Researcher: The target is a YDG domain-containing protein from Pseudomonadota, possibly just one domain of it. Its sequence is: MSGYTLSGADAGNYVVTQPTGLSATINKANLTVSDIAALDKTYDATTAASLTGNAAVAALGSDNVSVAGTGVGSFASKDAGAGKAVTVTGYTLSGADAGNYVVLQPTGLSATINKVNLAVSGIAALDKTYDATT

Our starting nanobody, numbered sequentially along the chain rather than by an antibody scheme, is: QVQLVESGGGLVQAGGSLRLSCAASGIILSEGIVAWYRQDPGKQRALVARIFSRGKTEYDDSVKGRFTISRDNAKNTVHLQMNSLKPEDTAVYYCNADINSENENYWGQGTQVTVSS

In silico complex, binder last:
Amino acid sequence: MSGYTLSGADAGNYVVTQPTGLSATINKANLTVSDIAALDKTYDATTAASLTGNAAVAALGSDNVSVAGTGVGSFASKDAGAGKAVTVTGYTLSGADAGNYVVLQPTGLSATINKVNLAVSGIAALDKTYDATT
Amino acid sequence: QVQLVESGGGLVQAGGSLRLSCAASGIILSEGIVAWYRQDPGKQRALVARIFSRGKTEYDDSVKGRFTISRDNAKNTVHLQMNSLKPEDTAVYYCNADINSENENYWGQGTQVTVSS
């Protein structure tokens, strides 16, 4: 907003007060990390979910933004099950234009926690001690 | 309407080869993650192979070295070349496309692969 000026015969008796408090906000653009999948695992008593893929973002125009940080995947529970949701955190943005963006973590990931095959082995029947003493 | 259509399944003797194809309409496969899953009778679907939008490939250990996933962007298709087939590869094979930027996930109807001993 440009300033205003006064003109006319009486302009010397007045002071032009410029409007104050005018501002505009440039909101950051959202940038979702993509091209990431979660790996299946066998039950290991943890909620950790391994991630794989080529973490990527599609910045506007020719902006200099890339994915940084390390993605961390988590299941909601350690229990075995198919199609379990995986939550991702930890990805960040780098590059000269990264400050104009808010990183969004990838969503919709799922993976299976398989049951452990527990082999029962090493069970031996104890032989009765034969006492042939006379 | 989005459709994934699998083809190339059938009956083959152990040691033989098949080439599965997944043709897509209504989506562009190169923009997402495309995978082949298989379902053994009475079991849940399991990942066989995956190809990411940027070209990285992943394989289940049981098929590594025998199967190859590839993408033909000009035809909007993904293939699974299956060599040295074993009876344990018998399953219904499904094509899956996950378009992350659209939060969209699609499945084909499946194609039967039967490997006779």

Where does it sit?

Modeller: On a site made mostly of loops. The structures and binding outcomes here all come from computer models, not measurements. Target D35 touches binder I33 in CDR1 and hydrogen-bonds with S53 and R54 in CDR2. Binder F52 lies across target D35, A37, T52 and G53, with R50 and E58 alongside. From CDR3, N100 meets target S34 and the backbone of D35.

Researcher: The first round puts I33K into CDR1. What happens?

Modeller: It comes out far behind in the prediction. Binder I33 rests against target D35, and with lysine the nanobody has no reliable placement. A positive charge near an aspartate looks attractive, but the position may need a compact, nonpolar side chain.

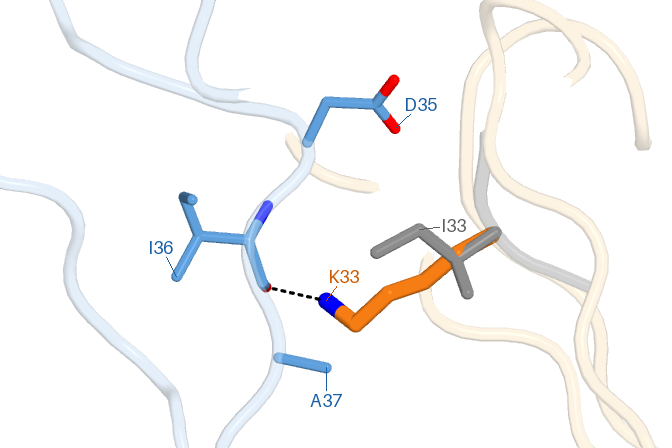
Binder I33K near target D35, I36 and A37, with the old side chain gray, the new one orange and target residues blue. Only one of the repeated predictions is pictured each time, with dashes for its possible hydrogen bonds; some don't hold up in repeat predictions, and the text doesn't count them.

Researcher: How does F52W, in CDR2, compare with the starting design?

Modeller: It is computed to be unfavorable. Tryptophan keeps phenylalanine's partners and adds target I36, while CDR3 gains contacts with target P106 and T107. However, binder R50 loses target A37, and binder E58 loses its hydrogen bond and packing with target T52. The larger ring probably shifts the fit at its neighbors' expense.

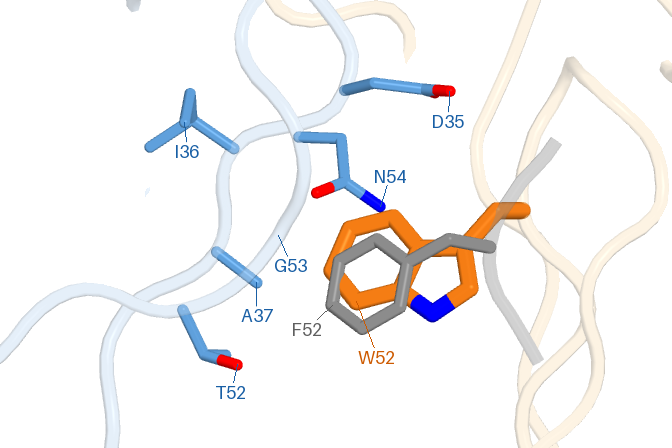
Binder F52W beside target D35, I36, A37, T52 and G53.

Researcher: What about F52L, S53T and E58M together?

Modeller: The modelled interface deteriorates sharply, leaving no dependable arrangement. Leucine removes the ring, threonine adds a methyl where serine bonds to target D35, and methionine cannot reproduce glutamate's hydrogen bond to target T52. Any of these could contribute.

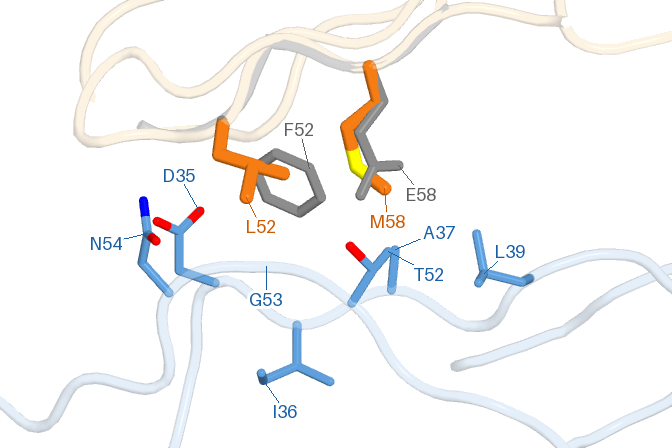
Binder F52L and E58M, laid onto the earlier design's pose, near target D35, A37 and T52.

Researcher: And F52L with R54G and E58Y?

Modeller: That also falls far behind in the prediction, with the docking uncertain. Besides the lost ring, glycine removes the side chain lying against target A56 and may loosen CDR2, while tyrosine brings bulk beside target T52. Their effects can't be separated here.

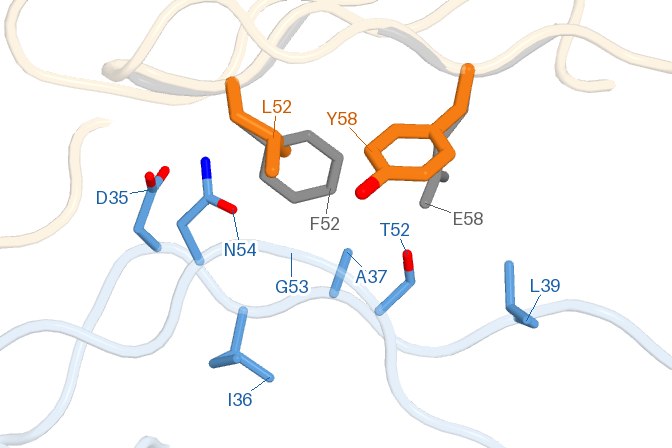
Binder F52L and E58Y, laid onto the earlier design's pose, near target A37, T52 and G53.

Researcher: The next round combines R50Y, F52Y and R54N.

Modeller: The combination is computed to be strongly unfavorable, and no convincing complex forms. It puts a rigid ring where binder R50 meets target A37, adds a hydroxyl to the F52 ring, and shortens the side chain reaching target A56. Tyrosine at 52 can't be judged alone from this.

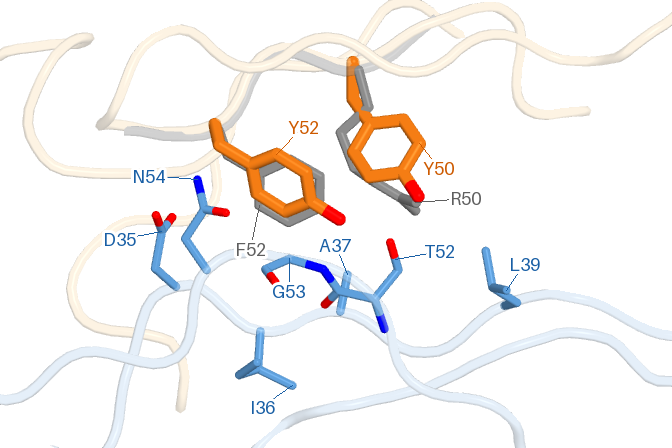
Binder F52Y and R50Y, laid onto the earlier design's pose, near target D35, A37 and T52.

Researcher: How do I33L, S53K and N100H fare, one in each CDR?

Modeller: The modelled interface deteriorates greatly, and its geometry becomes unclear. All three original residues touch target D35. Leucine branches differently from isoleucine, lysine lacks serine's short hydrogen-bonding hydroxyl, and histidine is bulkier than the asparagine that bonds to the target backbone. Together they may disrupt the fit around that aspartate.

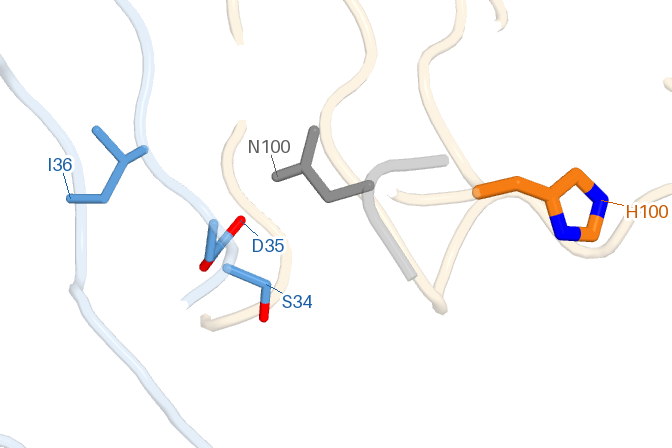
Binder N100H, laid onto the earlier design's pose, beside target S34, D35 and I36.

Researcher: What do R50S, F52Y and N100G do?

Modeller: They come out far behind in the prediction, without a settled binding mode. Serine probably can't reach target A37 as arginine does, and glycine has no side chain to offer target S34 or the D35 backbone. Tyrosine again shares the result with other replacements.

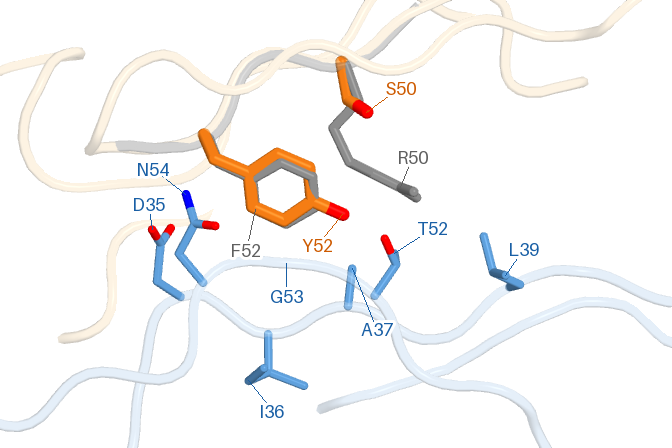
Binder F52Y and R50S, laid onto the earlier design's pose, near target A37, T52 and G53.

Researcher: And F52H by itself?

Modeller: It is computed to be highly unfavorable, with no trustworthy placement. Histidine keeps a flat ring, but a smaller, more polar one. It probably covers the patch around target A37 and G53 less well than phenylalanine, and costs more to remove from water.

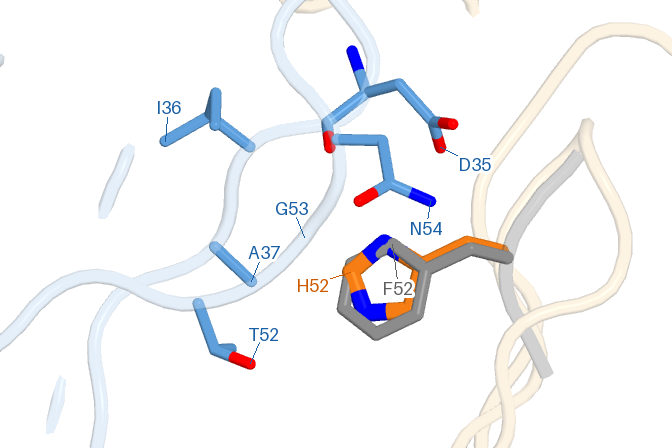
Binder F52H beside target D35, A37, T52 and G53.

Researcher: What about F52L alone?

Modeller: The modelled interface again deteriorates severely and loses its defined arrangement. Leucine is nonpolar but lacks a flat face to lay across target D35, A37, T52 and G53. Taken with histidine and tryptophan, this suggests that shape, size and low polarity all matter. F52L could also account for the earlier combinations containing it.

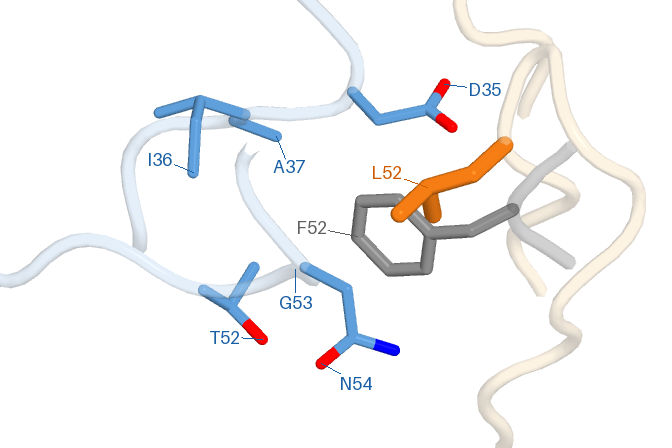
Binder F52L beside target D35, A37, T52 and G53.

Researcher: Next come K56E in CDR2, with S101G and N105S in CDR3.

Modeller: This set comes out ahead in the prediction and becomes the current lead. Binder K56 only grazes target T52, G53 and N54, whereas glutamate hydrogen-bonds to target N54, whose amide is a suitable donor. Binder position 101 makes no lasting contact either way, and S105 newly brushes target S110. Elsewhere, the binder's framework residue Q44 now meets target T112, and binder N103 bonds to target T107. The glutamate is a plausible contributor, but no variant isolates it.

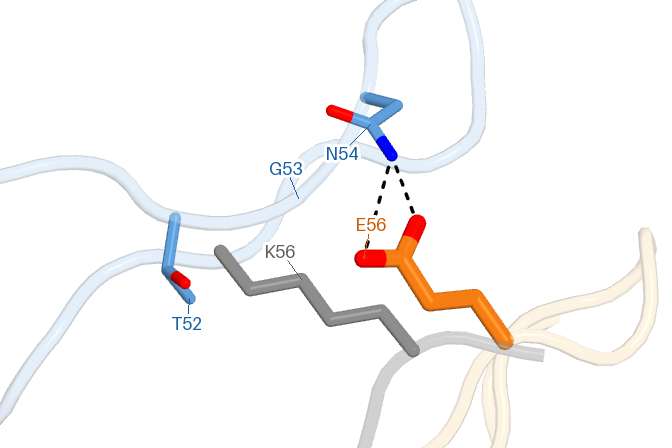
Binder K56E beside target T52, G53 and N54.

Researcher: On that lead, what do F52H, E102Q and N103T give?

Modeller: They are computed to be very unfavorable, leaving the docking unresolved. Binder E102 only skims target T107 and G108, while replacing N103 alters the side chain bonded to target T107. F52H alone causes a similar setback in the starting design, so the CDR3 replacements may or may not add to it.

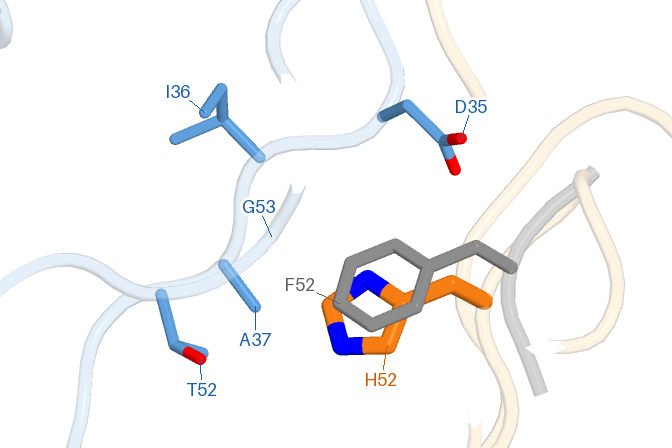
Binder F52H beside target D35, I36, A37, T52 and G53.

Researcher: How does R54K, in CDR2, compare with the current lead?

Modeller: The modelled interface deteriorates. In the lead, binder R54 has a backbone hydrogen bond and a salt bridge to target D35, and leans on target A56. Lysine retains only a glancing touch on D35. Charge alone seems insufficient, and arginine's longer reach and broad guanidinium group may help hold the loop in place.

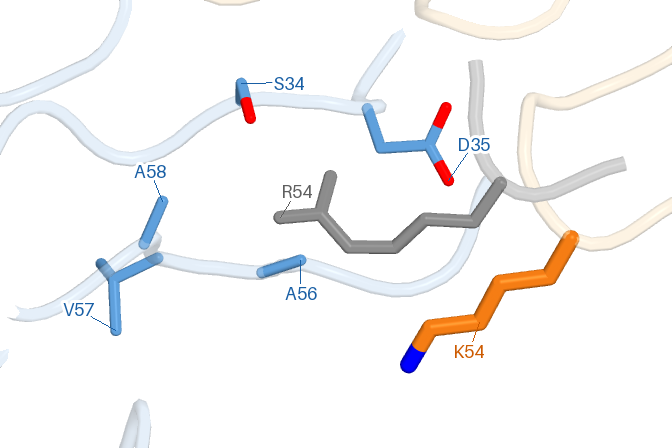
Binder R54K near target S34, D35 and A56.

Researcher: What about F52V, R54V and E56I?

Modeller: The prediction puts them far behind, with no credible complex. These branched, nonpolar residues remove the ring over target G53, the salt bridge to target D35 and the hydrogen bond to target N54. Hydrophobicity apparently doesn't substitute for those interactions, though the individual costs are unknown.

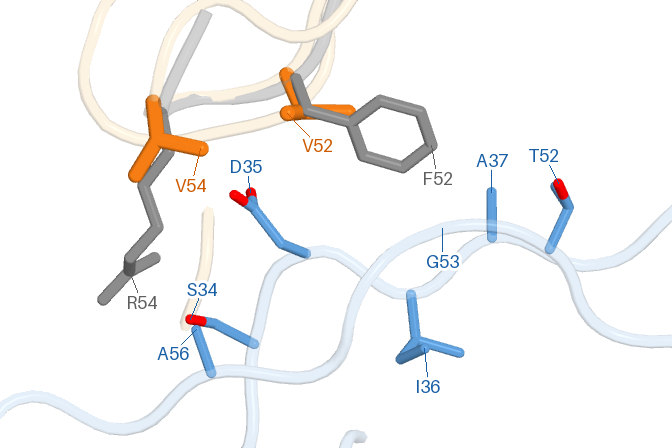
Binder F52V and R54V, laid onto the earlier design's pose, near target D35, T52, G53 and A56.

Researcher: And F52R, R54V and N103M?

Modeller: That set is computed to be heavily unfavorable, and the nanobody's position is uncertain. A flexible, charged side chain replaces the ring, valine cannot pair with target D35, and methionine lacks the amide for bonding to target T107. Arginine at 52 evidently doesn't compensate in this combination.

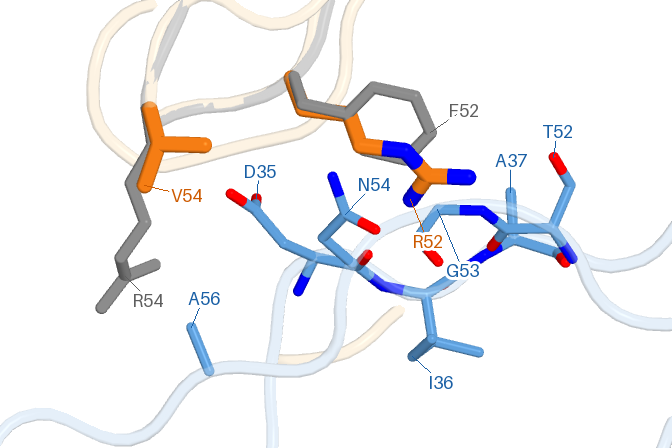
Binder F52R and R54V, laid onto the earlier design's pose, near target D35, T52, G53 and A56.

Researcher: What does D98Q do in CDR3?

Modeller: The modelled interface improves greatly, making this the current lead. Binder D98 hardly reaches target G108. Glutamine hydrogen-bonds to the backbone of target I36 and nestles against target G108 and L109. It is longer, neutral and able to donate hydrogen bonds, which probably suits this spot better than a short acid. Binder I33 also gains target A37, and the backbone of binder E102 bonds to target T107 and G108, although N103 gives up its bond to T107.

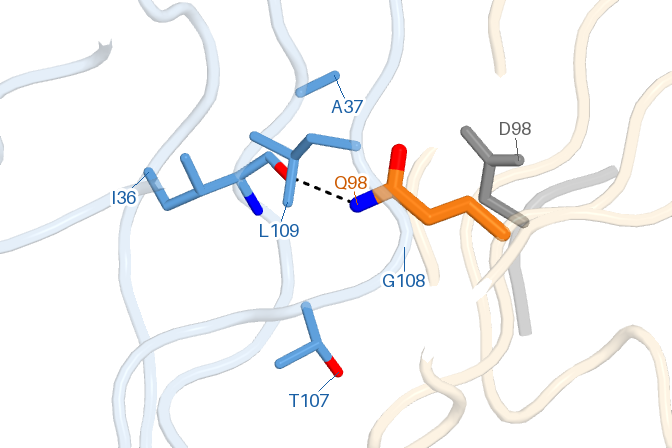
Binder D98Q among target I36, A37, T107, G108 and L109.

Researcher: Which design is best overall?

Modeller: The one carrying K56E, S101G, N105S and D98Q. It comes out far ahead of the start in the prediction, with a confidently modelled interface. Its sequence is: QVQLVESGGGLVQAGGSLRLSCAASGIILSEGIVAWYRQDPGKQRALVARIFSRGETEYDDSVKGRFTISRDNAKNTVHLQMNSLKPEDTAVYYCNAQINGENESYWGQGTQVTVSS

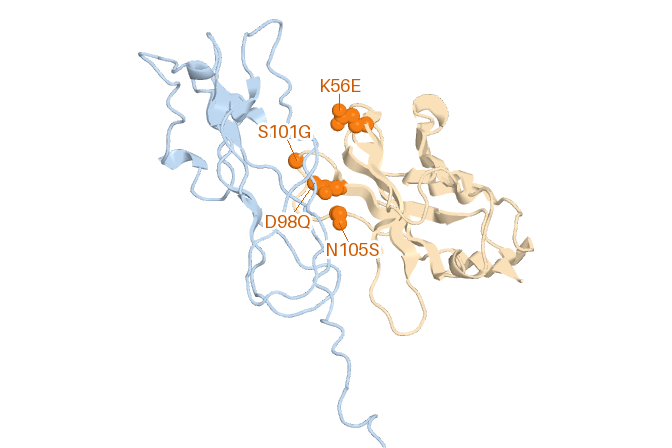
The whole final complex, with the target pale blue, the binder pale orange and side chains that differ from the start as orange spheres.

Researcher: So what does this target want from a binder?

Modeller: The predictions favor a close fit around target D35: phenylalanine at binder position 52, arginine at 54, and isoleucine rather than lysine at 33. They also favor glutamine at binder position 98, bridging the target's I36 backbone and its G108 and L109, while nearby CDR3 backbone bonds to target T107 and G108.

The best model also has binder S53 bonding to target D35, E56 to target N54 and E58 to target T52, with binder R50 against target A37 and N100 against target S34. These polar side chains look worth keeping, but they change only in combinations, so the evidence is weaker.

The predictions argue against a larger, more polar or nonaromatic residue at binder position 52, and against relying on lysine just because an aspartate is near. The predicted gains come from keeping the established contacts and changing positions that initially touch the target lightly or not at all.